# Reading the interface of a minibinder for an FMN-dependent NADH:quinone oxidoreductase

The target is an FMN-dependent NADH:quinone oxidoreductase from Actinomycetes.

Target sequence: MTGLLHIDSSVRTEGSVSREVTAAFATAWREARPDVGYTYRDLAARPLPHVDGAAVEARQTTDRHRVEQELVAELTAADTVLIGAPMYNFSLPSGLKAWLDWILVPEHFANPETGVGALSDKHFVIVTARGGSYAPGTPRHTDDYQEPYLRFIFERLGVRQTLEFVHTELTLAHTVPHLAQFRDKADESREDAHRTVRKLALA

Starting minibinder sequence: MTLNEKELFEVMGQVFKEVYEENEDAGSNPTPDEMVEQTVKRGHERLDEMGVDSEEYADQIRQLARGMEDALSDFPPQSN

This is the structural model for those sequences.
């Protein structure tokens, strides 16, 4: 099956910028493609179990864990994978890390000689949200353990040119007084994220 | 001339934003400590230009610069 796999991981059901921006992508994508498949997975509302030793052992057999089979099948069926990834503790929400642990199976890793794995021809759009700022040229840029980690992982899956990050930064500017001087910049970041995801959805 | 706490906070907020944007535009990648020191220096200069004796506010200037730089990190606040 071809289509869109839309994953959210924010633990907030109200006021989540990552959910807002992924929804904007999905709405535009689906309106442009009314007859194409759409799968939604909310990792916060329906958490995955953690990978355990039995699941790892089963991965090397034909009797893979049911959760792993389901998640791999969802990925196989999608041409575009949209992932909402708010920054929690400089990195990923725990639910999103659990999802990664389930889908990093041997066939997804790129062959070193060809650069190709089972996910290599898919488009990945990673939508982030950050309370502060991690932009290049700024003091906290090197404290970002979210984007470099995800790039490292997806490059090992052979996903490079079809990996897109869309950041919204300074999402706390309207609530944290020490960031009030950044309110206009925060609004611009959010508006730019919306513009960017609508453009990517229509490409 | 003197400033109350709110007025100093607003001046230092604008100073911090200016230093931030200058570094961002230049691609300078200051450390957090370098960002604070640049902000402190610019804060003193700005207050002196306004006719304020900036040395009377030296501790507050540094405290605000540090607080604003710390707020750029999500630790401990969560982001969404």
């Amino acid at each position: 099956m071809t289509g869109l796999l839309h994953i959210d991981s924010s633990v907030r059901t109200e006021g989540s910028v990552s959910r807002e921006v992924t929804a904007a992508f999905a709405t535009a994508w689906r309106e442009a493609r009314p007859d194409v498949g759409y799968t939604y997975r909310d990792l916060a509302a329906r958490p995955l179990p953690h990978v355990d030793g039995a699941a790892v052992e089963a991965r090397q057999t034909t009797d893979r864990h049911r959760v792993e089979q389901e998640l791999v099948a969802e990925l196989t069926a999608a041409d575009t994978v949209l992932i909402g990834a708010p920054m929690y503790n400089f990195s990923l929400p725990s639910g999103l890390k659990a999802w990664l642990d389930w889908i990093l199976v041997p066939e997804h890793f790129a062959n070193p000689e060809t650069g190709v794995g089972a996910l290599s021809d898919k488009h990945f759009v990673i939508v982030t949200a950050r309370g502060g700022s991690y932009a290049p040229g700024t003091p906290r840029h090197t404290d970002d353990y979210q984007e470099p980690y995800l790039r490292f992982i997806f490059e090992r899956l052979g996903v490079r040119q079809t990996l897109e990050f869309v950041h919204t930064e300074l999402t706390l500017a309207h609530t944290v007084p020490h960031l009030a001087q950044f309110r206009d910049k925060a609004d611009e970041s959010r508006e730019d994220a919306h513009r960017t995801v609508r453009k990517l959805a229509l490409a | 001339m003197t400033l109350n706490e709110k007025e100093l906070f607003e001046v230092m907020g604008q100073v911090f934003k200016e230093v931030y944007e200058e570094n961002e535009d230049a691609g300078s990648n200051p450390t957090p400590d370098e960002m604070v020191e640049q902000t402190v220096k610019r804060g003193h200069e700005r207050l002196d230009e306004m006719g304020v004796d900036s040395e009377e506010y030296a501790d507050q200037i540094r405290q605000l610069a540090r607080g604003m730089e710390d707020a750029l990190s999500d630790f401990p606040p969560q982001s969404n």

None of these binders was made or assayed, so every structure and every effect on binding is a prediction.

## The third helix and the loop beyond it

The first variant carries A71Y, at a small alanine in the binder's third helix that rests against target Leu179. Predicted affinity falls sharply, and the starting design remains the incumbent, the best design so far. No reliable bound arrangement emerges for the variant. The large ring may be hard to accommodate in this version of the interface, but there are no contacts to confirm that.

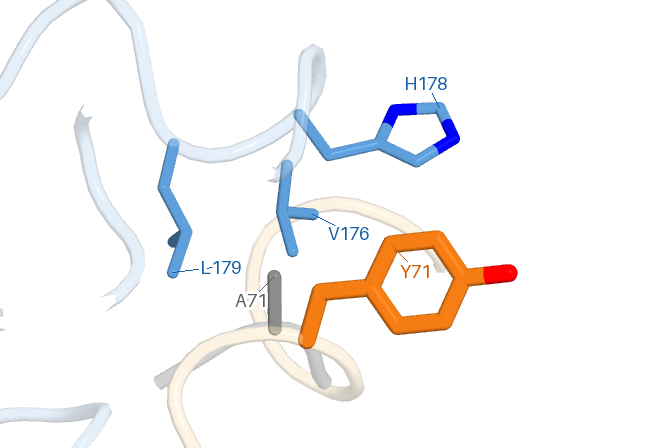
A71Y beside target Val176, His178 and Leu179, with the old side chain in gray, the new one in orange and target residues in blue. Each close-up shows one of several predicted models, with close polar atoms joined by dashes; only those that persist from model to model count as bonds in the text.

Next comes F9E/L72H/D74Q. Binder Phe9 lies against target Pro177 and His178. Binder Leu72 touches target Pro139 and Phe182 and shares a backbone hydrogen bond with Ser133, while binder Asp74 hydrogen-bonds to target Gly131, Gly132 and Tyr134. Predicted binding is much weaker, and the binder cannot be placed with confidence. Making two hydrophobic residues more polar while disturbing a hydrogen-bond network is plausibly costly, though no single replacement can be blamed.

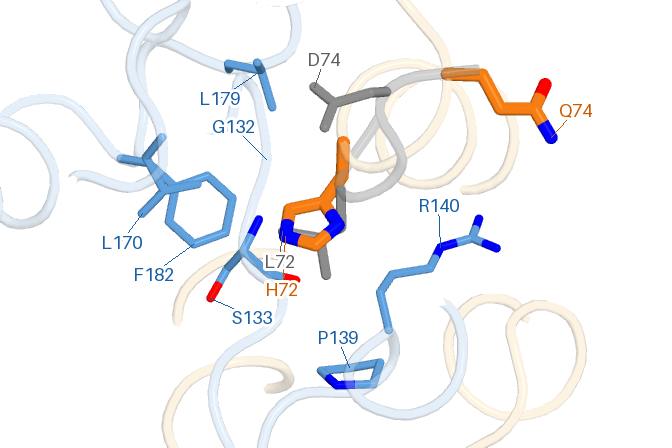
L72H and D74Q, with target residues including Gly132, Ser133, Pro139 and Phe182.

## The first helix near target Thr138 and Lys185

Y20F removes the hydroxyl from binder Tyr20, which hydrogen-bonds to target Ser133 and lies against Ser133, Thr138, Phe182 and Lys185. Predicted affinity rises, making this variant the incumbent. Phe20 gives up the hydrogen bond but keeps all four neighbors and adds target Pro139. The ring seems to be the useful part: a hydroxyl must shed water to enter an interface, and one hydrogen bond does not always repay that cost.

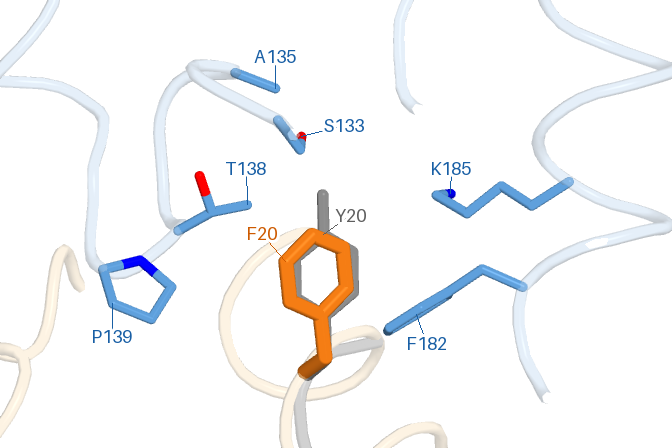
Y20F among target Ser133, Thr138, Pro139, Phe182 and Lys185.

E24K/M68Q/P77A alters three separate sites. Binder Glu24 touches target Thr138 and forms a salt bridge with Lys185, binder Met68 leans on target His178, and binder Pro77 grazes target Asn89. The result is a steep fall in predicted affinity, with no dependable model of the complex. A lysine facing target Lys185 would turn attraction into repulsion, but the other two replacements could also contribute.

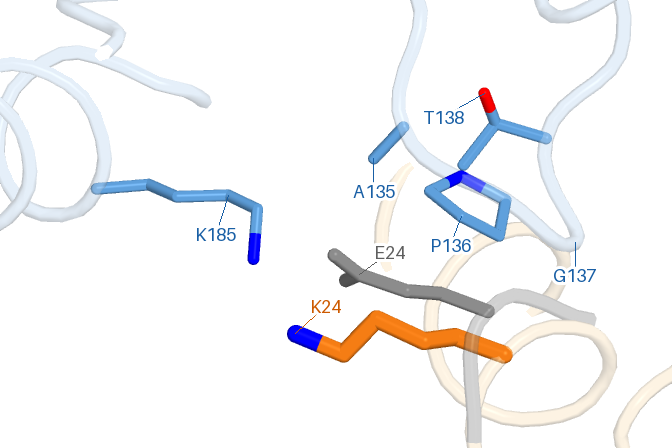
E24K, overlaid on the earlier design's pose, near target Thr138 and Lys185.

## Around target Pro139, Arg140 and His178

A71Y is now tried on the incumbent carrying Phe20, where binder Ala71 still touches target Leu179. Once again predicted binding is far weaker, and the bound position is uncertain. The change in the first helix evidently does not make tyrosine acceptable here.

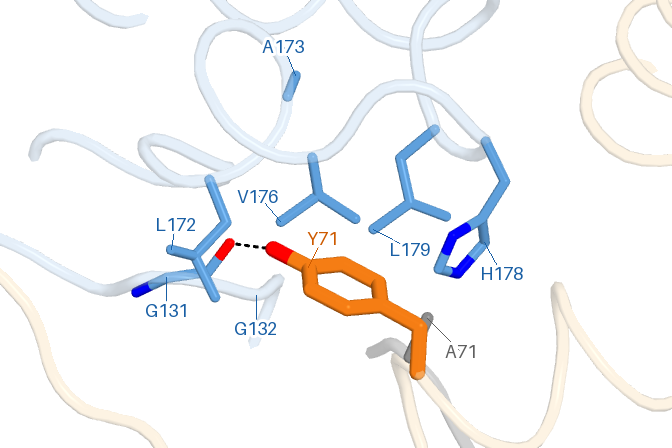
A71Y with target residues including Leu172, Val176, His178 and Leu179.

G67E/E69F changes two residues of the third helix. Binder Gly67 only brushes target His178, while binder Glu69 forms a salt bridge with target Arg140. Predicted binding is stronger, and both replacements are carried forward.

Glu67 now hydrogen-bonds to target His178, and Phe69 lies against target Pro139 and Arg140. Nearby, the backbone of binder Leu72 gains a hydrogen bond to target Arg140, and that of binder Asp74 gains one to target Asn89. In exchange, Leu72 leaves target Pro139, and binder Asn29 loses some of its contact with target Gly137. Proline rings and arginine side chains both offer good surfaces for an aromatic ring, which may outweigh the lost salt bridge. The new bond from Glu67 could matter as much, since neither replacement is tried alone.

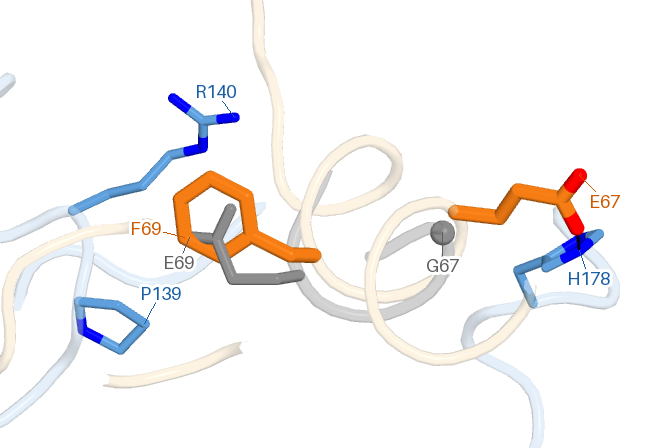
G67E/E69F beside target Pro139, Arg140 and His178.

In the second helix, M35Y replaces a methionine that touches target Pro139. Predicted affinity is essentially unchanged, so the incumbent keeps Met35. Tyr35 meets the same proline. Binder Gly13 and Lys17 gain hydrogen bonds to target Gln181 and binder Leu72 returns to Pro139, but binder Asn29 loses a hydrogen bond to target Gly137 and binder Pro30 leaves Pro139. These gains and losses may simply cancel.

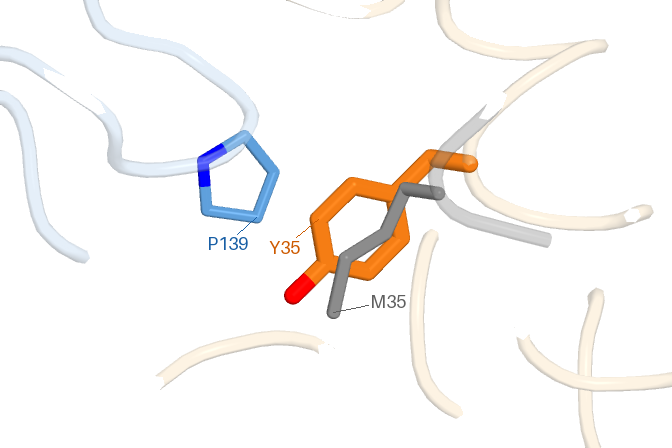
M35Y next to target Pro139.

A71Y returns, this time alongside Glu67 and Phe69, again replacing an alanine that contacts target Leu179. Predicted binding stays about level, and the replacement is not kept. Tyr71 spreads across target Val176, His178 and Leu179, while binder Gly13 bonds to target Gln181 and binder Leu72 reaches target Gly132. Perhaps G67E/E69F seats or steadies the helix so that the ring is tolerated. A replacement's effect can depend heavily on its neighbors, and added contacts need not raise predicted affinity.

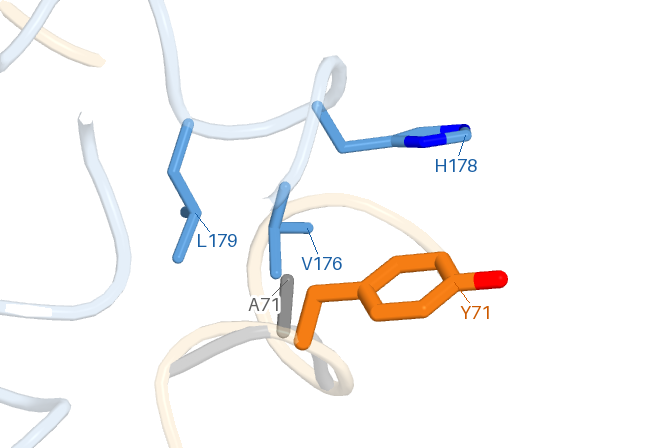
A71Y against target Val176, His178 and Leu179.

## The first helix near target Gln181 and Phe182

K17L replaces binder Lys17, which lies along target Gln181 and Phe182. Predicted affinity rises, and Leu17 joins the incumbent. The leucine touches the same two residues, probably offering a better nonpolar surface without bringing a charge along. Binder Glu21 also gains a salt bridge with target Lys185, and binder Asn29 recovers its packing and backbone pairing with target Gly137, so part of the benefit may be indirect.

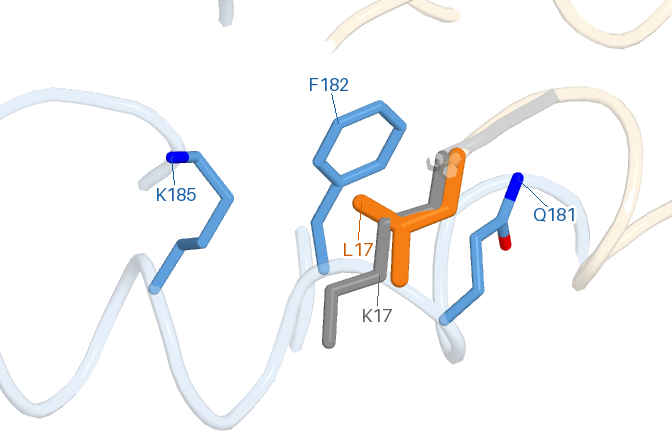
K17L beside target Gln181, Phe182 and Lys185.

## The binder's tail and the surface around target Leu179

P76H changes a proline in the binder's tail that makes only glancing contact with target Asn89. There is no appreciable change in predicted binding, and the incumbent stands. His76 hydrogen-bonds to Asn89 through its backbone. Removing proline frees a backbone NH but also loosens the chain, which might offset the new bond.

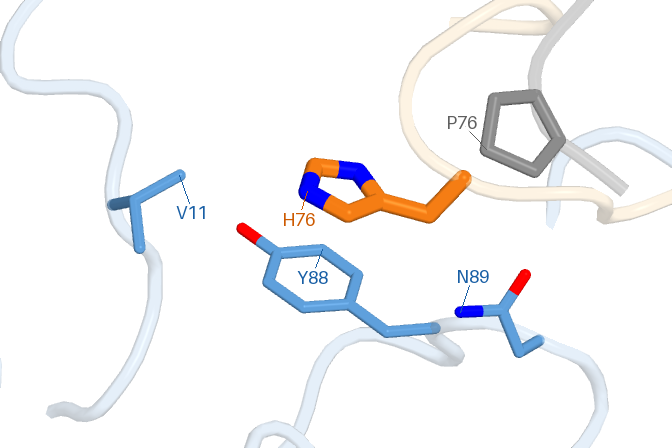
P76H near target Val11, Tyr88 and Asn89.

N23D/M35Y/A71Q makes one replacement in each helix. Binder Asn23 skims target Gly137, binder Met35 touches target Pro139, and binder Ala71 touches target Leu179. Together they give stronger predicted binding, and all three pass into the incumbent.

Asp23 and Tyr35 keep their predecessors' contacts, whereas Gln71 reaches target Val176 and His178 as well as Leu179. The salt bridge from binder Glu21 to target Lys185 disappears. Glutamine is an appealing explanation, because it covers the same residues as tyrosine with a slimmer, more flexible chain, and M35Y alone was neutral earlier. Still, no variant isolates it, so the credit belongs to the combination.

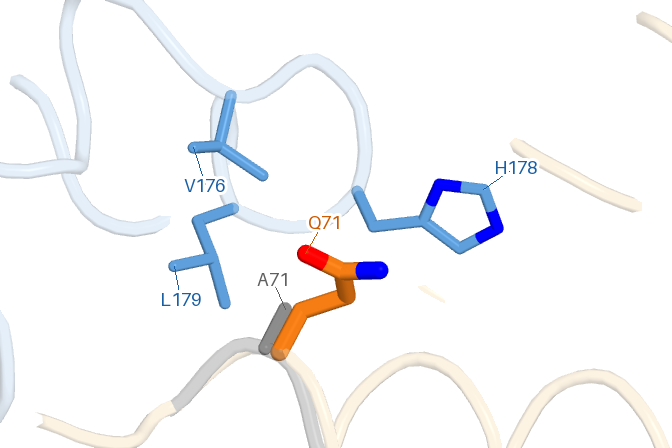
A71Q with target Val176, His178 and Leu179.

L72K acts just past the third helix, where binder Leu72 now sits among target Gly132, Leu179 and Phe182 and bonds through its backbone to Arg140. Predicted affinity falls a long way, and no trustworthy bound structure is obtained. Lysine would probably have to bury its charge among hydrophobic side chains, close to the positive target Arg140.

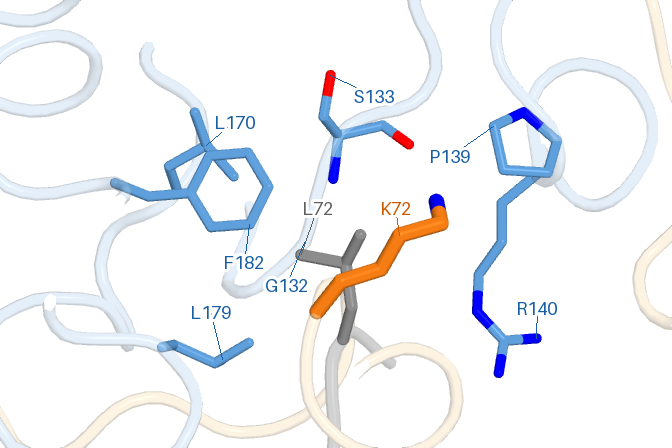
L72K, overlaid on the earlier design's pose, among target residues including Gly132, Arg140, Leu179 and Phe182.

Back in the tail, P76K replaces the proline that brushes target Asn89. Predicted affinity holds roughly steady, and Pro76 stays. Like histidine, lysine makes a backbone hydrogen bond to Asn89, although binder Phe75 loses its contact with that residue. Two quite different replacements behave alike, suggesting that this side chain matters little.

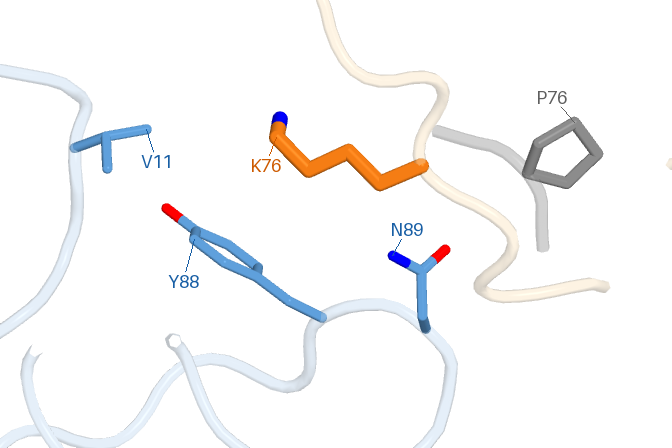
P76K near target Val11, Tyr88 and Asn89.

## Side chains facing target His178 and Phe182

M68L exchanges binder Met68, which rests on target His178, for another hydrophobic residue. Predicted binding is much weaker. Leu68 makes only faint contact with target His178, Leu179 and Gln181. Binder Glu67 loses its hydrogen bond to His178 and binder Phe9 leaves target Pro177, though binder Gly13 gains a bond to Gln181. Branched leucine apparently cannot reproduce methionine's reach and fit. The earlier variant containing M68Q is consistent with a need for methionine, but its other replacements cloud the comparison.

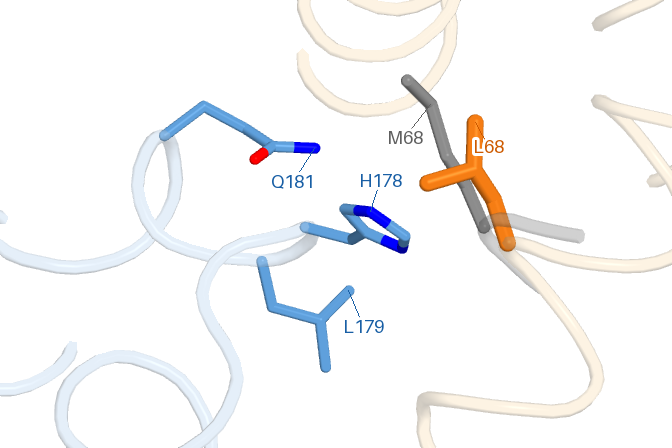
M68L beside target His178, Leu179 and Gln181.

F16L/L72V shrinks two binder side chains that both touch target Phe182; Leu72 also contacts target Gly132, Leu179 and Arg140. A large fall in predicted affinity follows. Leu16 still reaches Phe182, but Val72 does not. The valine touches the other three residues without the backbone hydrogen bond to Arg140, and binder Glu67 loses its bond to target His178. Thinner packing around Phe182 is a likely cause, though the two replacements cannot be separated.

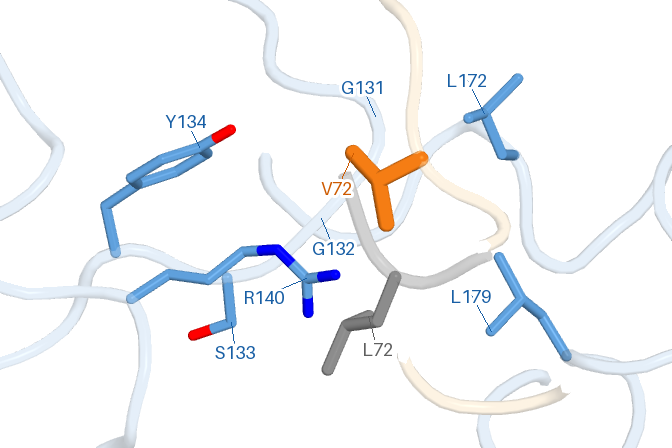
L72V with target residues including Gly132, Arg140 and Leu179.

F20M puts a flexible chain in place of binder Phe20, whose ring contacts target Ser133, Thr138, Pro139, Phe182 and Lys185. The variant has far weaker predicted binding, and Phe20 stays. Met20 keeps all those neighbors except Ser133, while binder Asn29 loses its backbone pairing with target Gly137. Taken with Y20F, this suggests that the site suits a flat, rigid ring and that hydrophobicity alone is not enough.

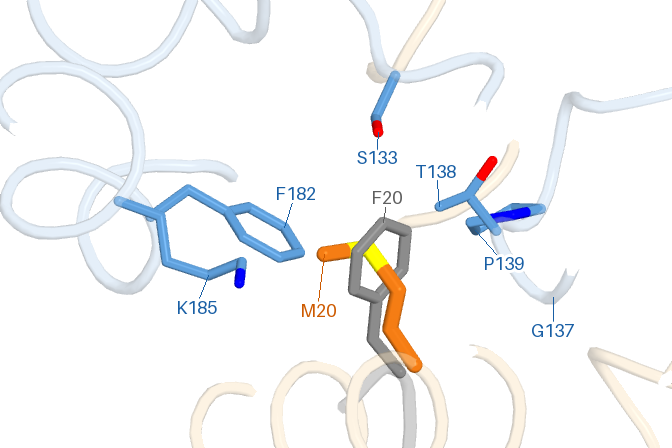
F20M among target Ser133, Gly137, Thr138, Pro139, Phe182 and Lys185.

## The interface as a whole

The best design overall carries K17L/Y20F/N23D/M35Y/G67E/E69F/A71Q. Its predicted binding is far stronger than that of the starting design, and its interface is modelled with confidence.

Final sequence: MTLNEKELFEVMGQVFLEVFEEDEDAGSNPTPDEYVEQTVKRGHERLDEMGVDSEEYADQIRQLAREMFDQLSDFPPQSN

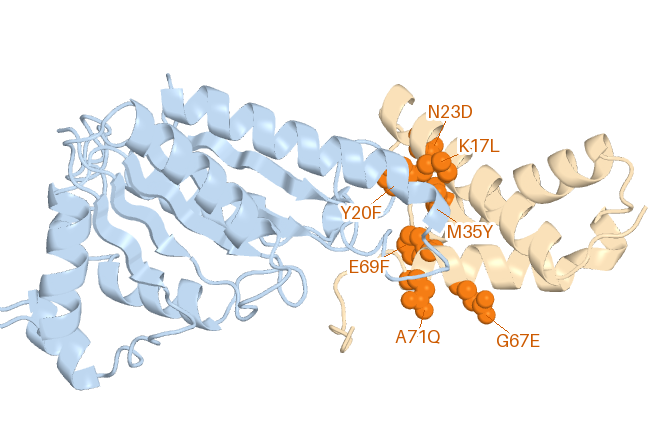
The final complex, with the target in pale blue, the binder in pale orange and side chains that differ from the start as orange spheres.

The predictions favor a binder that surrounds target Phe182 with nonpolar side chains: Phe16, Leu17, Leu72 and Phe20, the last preferred over both tyrosine and methionine. At target His178 they favor binder Met68, flanked by hydrogen-bonding Glu67 and flexible Gln71, while aromatic Phe69 covers target Pro139 and Arg140. The evidence for these last three binder residues comes only from combined replacements.

Polar contacts persist from the starting design, though none is tested alone: binder Glu24 pairs with target Lys185, binder Asn29 with target Gly137, and binder Asp74 with target Gly131, Gly132 and Tyr134. Binder positions 35 and 76 tolerate the alternatives tried.

The predictions disfavor a positive charge at binder position 72, leucine at 68, loss of the ring at 20, and shrinking 16 and 72 together. Charge reversal at 24 is suspect, and tyrosine at 71 is at best neutral.